Engineer: The site on our target, the small ribosomal subunit protein uS5c from green plants, mixes greasy valines with charged and polar groups across strands, helices and loops. How does a minibinder cover the former while satisfying the latter?

The target is: MQESVVQVSRVTKITKGGSQMSFRATVVVGDGKGLVGVGCQKAKEVQIAVTKAASDARKSAKRAPITKGDTFPHRVTVKGKGGAVVMLRPASPGTGVIAGGACRTVLELAGYKNCFAKQLGSSNPLNNARAVVAGLNEMRTFKEVAKMRDMTLEELFSA

The starting binder is: ESEEEKKRKELKKKIVELVENGGEGEDEDEDEDEDLSEEERLMNRLLVLLANAMFYGFSKEEALELAEKLLKNSSRNTKVIKEVIKILKQ

Analyst: Every structure and effect here comes from computational prediction, with nothing measured. Initially, the binder's second helix lies against the target strand carrying V5, Q7 and V8, while its fourth helix reaches target R10 and F23.

Engineer: What does D to H at position 33 do?

Analyst: Predicted affinity is essentially unchanged. Neither side chain makes a lasting target contact from this loop. Binder E30 gains a backbone hydrogen bond to target S123, without evident benefit, and the starting sequence remains the working design.

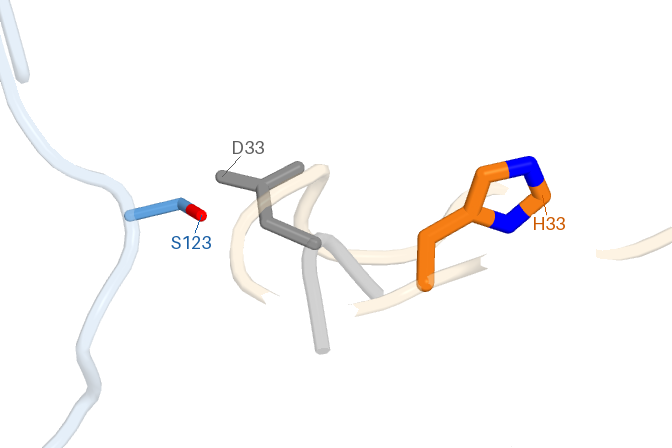
D to H at position 33 near target S123, with the old side chain gray, the new one orange and target residues blue. Throughout, dashed lines are the polar contacts of just the one model drawn; the text follows the consensus of the predictions, so the two can differ.

Engineer: How about E to R at position 83 with I to E at position 87?

Analyst: The predicted effect is strongly negative, and the complex cannot be placed reliably. In the fourth helix, E83 forms a salt bridge with target R10, and I87 rests against target F23. The mutations plausibly set like charges together and put a carboxylate against an aromatic ring, though their effects cannot be separated.

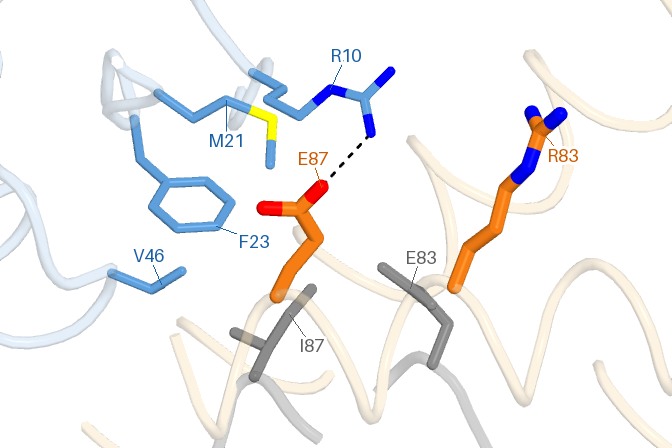
E to R at position 83 and I to E at position 87, with target R10, M21, F23 and V46.

Engineer: And L to Q at position 47 with V to N at position 48?

Analyst: Predicted affinity falls sharply, leaving no trustworthy binding arrangement. On the second helix, L47 covers target V8 and V46, while V48 meets target V5, Q7 and V8. Polar amides are probably poor replacements on this largely greasy patch.

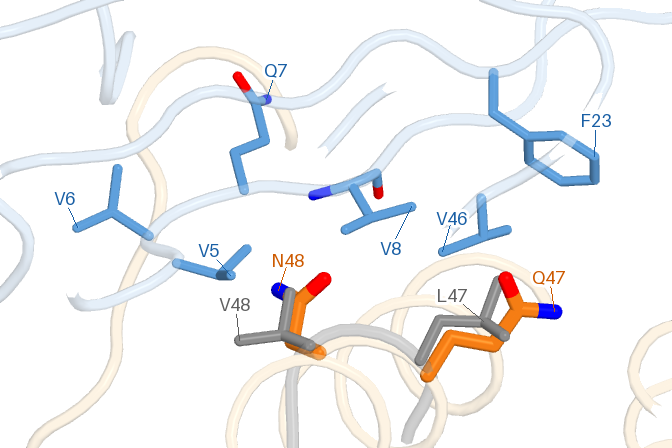
L to Q at position 47 and V to N at position 48, overlaid on the earlier pose, with target V5, Q7, V8 and V46.

Engineer: What follows from E to N at position 34 and N to W at position 52?

Analyst: The pair is heavily disfavored by the calculation, and the new contacts are uncertain. Loop residue E34 has no regular partner, but N52 hydrogen-bonds to target S4 and the backbone of V5. A bulky indole cannot mimic that small amide, making it the likelier cause, though this step does not isolate it.

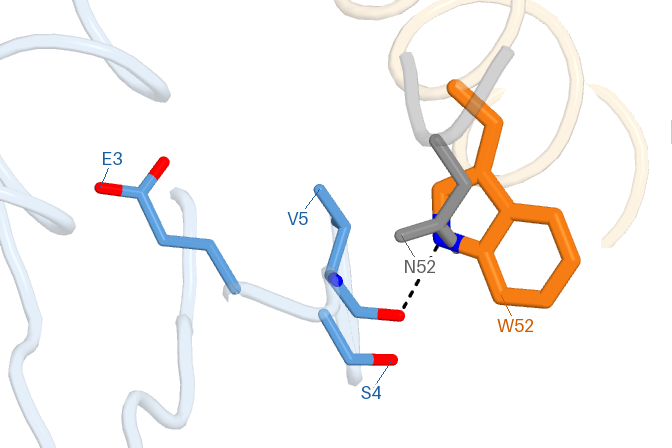
N to W at position 52, with target E3, S4 and V5.

Engineer: Take D to E at position 33, N to M at position 44, V to M at position 48 and Q to F at position 90.

Analyst: Together they are expected to reduce affinity greatly, with no dependable pose. Binder D33 has no stable contact, and Q90 only skims the target around F23 and E45. Binder N44 and V48 both lie against target V8, so longer methionines may crowd the strand. The working design stays as it is.

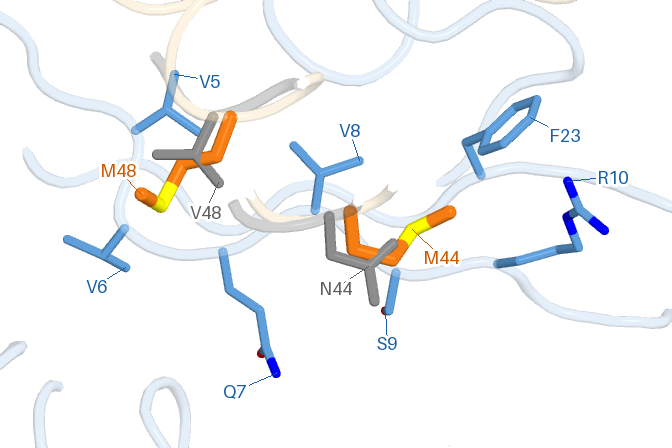
N to M at position 44 and V to M at position 48, with the target strand from V5 to R10 and F23.

Engineer: What about E to V at position 32 and F to M at position 58?

Analyst: Predicted affinity rises, and both mutations enter the working design. The contacts do little to explain it. In the binder loop, V32 just grazes target S123 where E32 had no steady partner, and binder position 58 makes no persistent target contact before or after.

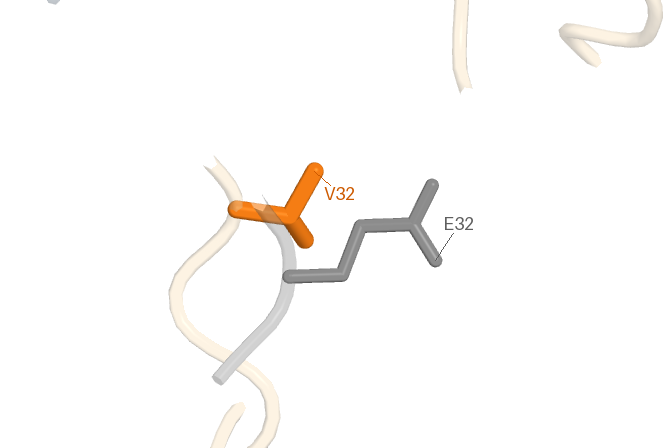
E to V at position 32, with no target residue near enough to draw.

Engineer: Now D to Y at position 31, L to Y at position 47, A to V at position 51 and E to D at position 83?

Analyst: The calculation strongly disfavors this set and finds no convincing pose. In the working design, D31 brushes target S123, L47 covers target V8 and V46, and A51 meets target V5. The tyrosines or the branched valine may fit badly, and aspartate may be too short to preserve E83's salt bridge to target R10.

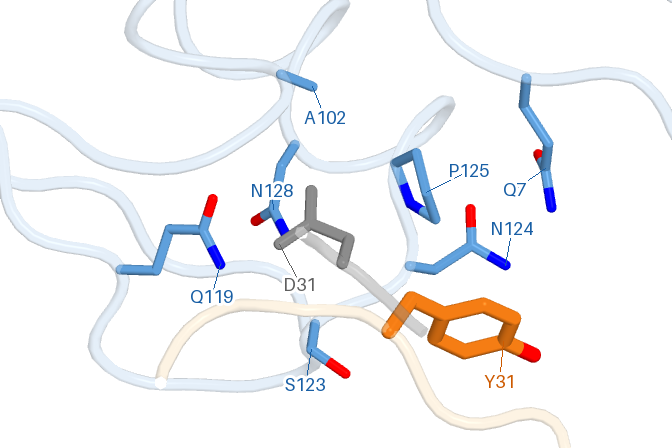
D to Y at position 31, with target residues including Q119, S123, N124 and P125.

Engineer: What happens with M to Y at position 43 alone?

Analyst: Predicted affinity drops steeply. Tyrosine lies against target R10, as methionine does, but binder E83 loses its close packing with that arginine. The rigid ring may disturb how the second and fourth helices share R10.

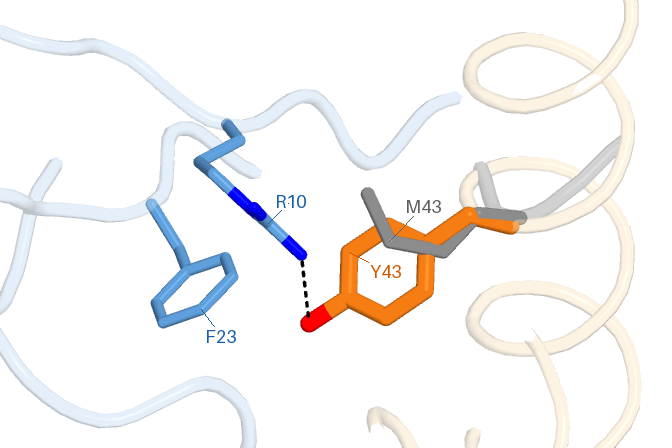
M to Y at position 43, with target R10 and F23.

Engineer: Consider N to D at position 44, V to Q at position 48, M to Q at position 54 and Y to K at position 56.

Analyst: The predicted effect is negative. Binder D44 keeps the contact with target V8, Q48 adds a hydrogen bond to the target's V5 backbone, and K56 bonds to its E3 backbone, where tyrosine only came close. However, Q54 largely gives up methionine's contact with target Q47, and binder E83 again loses packing against target R10. The new bonds may not repay the lost packing and the cost of stripping water from polar groups.

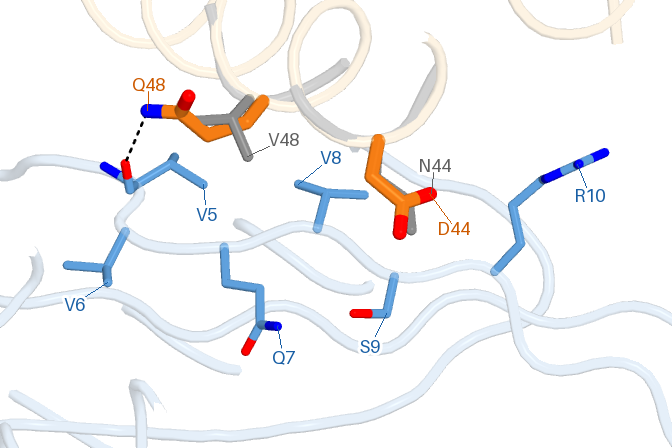
N to D at position 44 and V to Q at position 48, with the target strand from V5 to R10.

Engineer: And M to I at position 43?

Analyst: The calculation is about neutral, so methionine stays. Isoleucine only just reaches target R10, while binder E40 gains a salt bridge to it, perhaps compensating. This position seems to accept an aliphatic side chain more readily than tyrosine's ring.

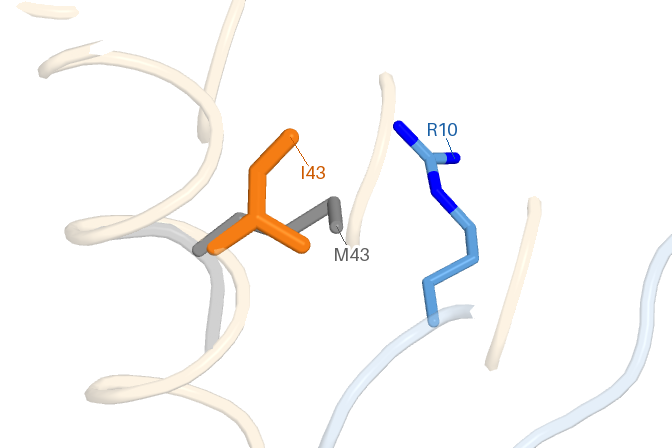
M to I at position 43, with target R10.

Engineer: What of E to K at position 30, L to I at position 47, V to I at position 48 and E to Q at position 83?

Analyst: A large fall in affinity is predicted, and the binder has no well-defined placement. Its E30 has no steady contact to lose. The isoleucines stay hydrophobic but reshape the surface facing target V5, V8 and V46, while Q83 lacks the charge that pairs with target R10. Either could matter.

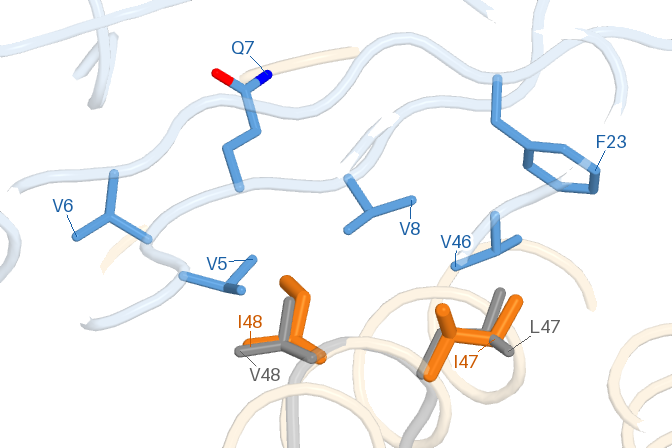
L to I at position 47 and V to I at position 48, with target V5, Q7, V8, F23 and V46.

Engineer: How do M to N at position 54 and Q to W at position 90 fare?

Analyst: They are expected to reduce affinity. The terminal tryptophan settles against target E45, which glutamine only skimmed, but N54 retains little of methionine's contact with target Q47, and binder E83 loses packing with target R10. Both polar replacements at position 54 loosen the Q47 contact, although neither comes alone.

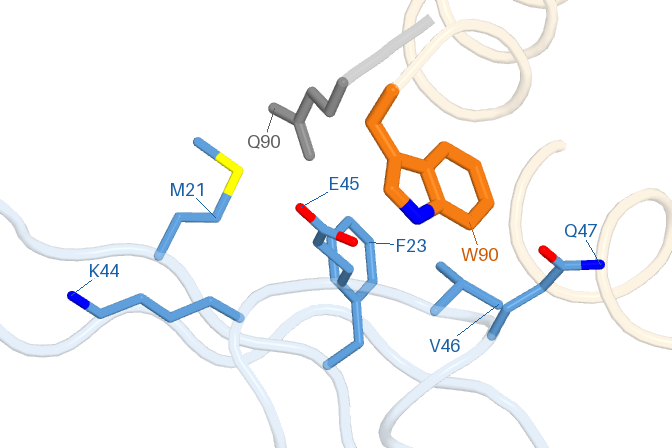
Q to W at position 90, with target residues including F23, K44 and E45.

Engineer: What does A to M at position 51 do?

Analyst: It is expected to enhance affinity, and it joins the working design. Alanine touches target V5, whereas methionine reaches V46, Q47 and V50 on the target helix. Binder L47 loses target V46 and binder N52 loses its hydrogen bond to target S4, yet the trade is favored. A long, flexible side chain probably fills space that alanine leaves open and valine could not reach.

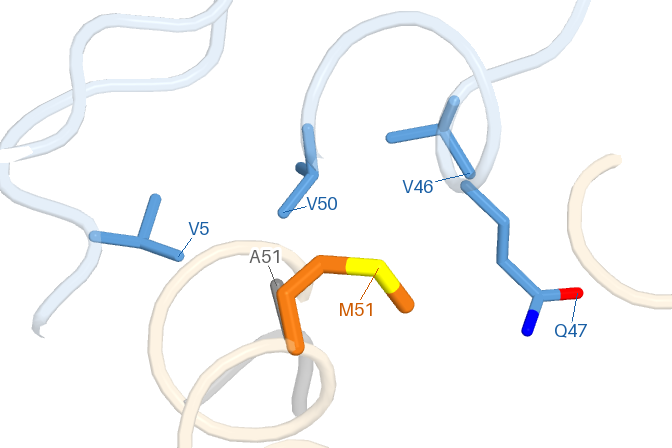
A to M at position 51, with target V5, V46, Q47 and V50.

Engineer: Then D to G at position 31, E to P at position 38, F to R at position 55 and Y to N at position 56?

Analyst: The predicted effect is positive, and all four are carried forward. Binder R55 gives up phenylalanine's contacts with target V5 and V27 but keeps V50, forms a salt bridge with E3 and hydrogen-bonds to T51, despite the like charge of target R58 nearby. Binder G31 only brushes the target, losing the hydrogen bond that D31 makes to Q119 in the preceding design. Neither P38 nor N56 has a steady contact. Arginine suits this partly polar edge, but the gain belongs to the group.

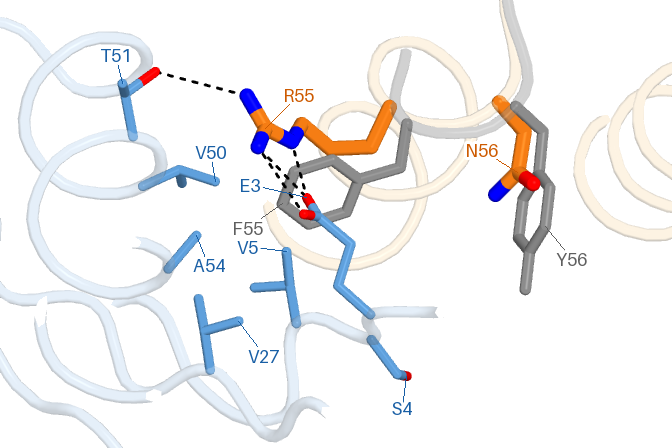
F to R at position 55 and Y to N at position 56, with target residues including E3, V5, V50 and T51.

Engineer: And G to Y at position 31, N to S at position 44, L to K at position 47 and E to R at position 83?

Analyst: Predicted affinity falls markedly, with no credible pose, so the set is dropped. Tyrosine adds bulk near target S123, and serine shortens the side chain meeting target V8 and S9. Lysine brings charge to target V8, and arginine would face target R10. These charges are plausible causes, but none is isolated.

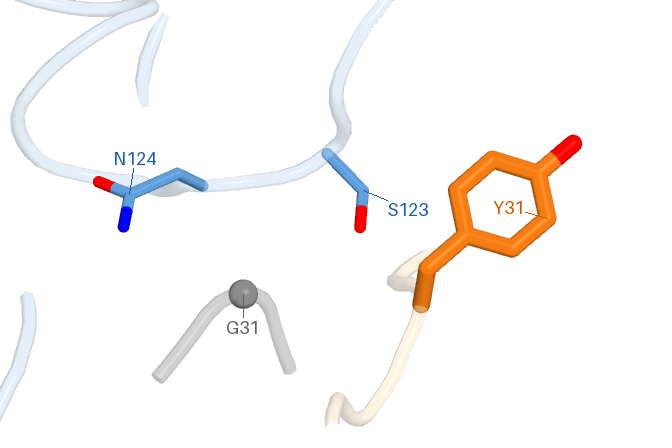
G to Y at position 31, overlaid on the earlier pose, with target S123 and N124.

Engineer: Which design comes out best overall?

Analyst: The one carrying G31, V32, P38, M51, R55, N56 and M58. Its modelled interface is confident, and its predicted affinity is far above the start.

Its sequence is: ESEEEKKRKELKKKIVELVENGGEGEDEDEGVDEDLSPEERLMNRLLVLLMNAMRNGMSKEEALELAEKLLKNSSRNTKVIKEVIKILKQ

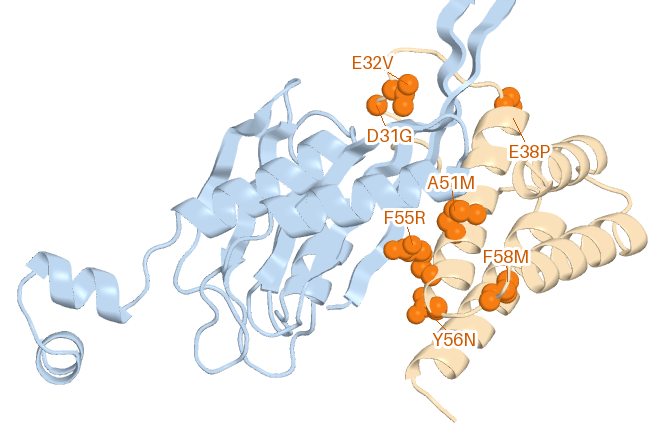
The final complex, with the target pale blue, the binder pale orange and side chains that differ from the start as orange spheres.

Engineer: So what does this target want from a binder?

Analyst: The predictions favor a hydrophobic center with polar partners around it. Binder L47 and V48 cover the target's valine-rich strand, flanked by the small amides N44 and N52, the latter bonding to its backbone. A long, flexible residue at binder position 51 reaches target V46, Q47 and V50, the clearest isolated gain, while binder M54 meets target Q47 and binder I87 covers target F23 and V46. Target R10 takes the acids E40 and E83 with an aliphatic neighbor at position 43, and target E3 and T51 pair with binder R55.

The calculations disfavor tyrosine at position 43. With less certainty, since the mutations come in groups, they argue against replacing E83, making positions 47, 48, 54 or 87 polar, and adding bulk at 44 or 52.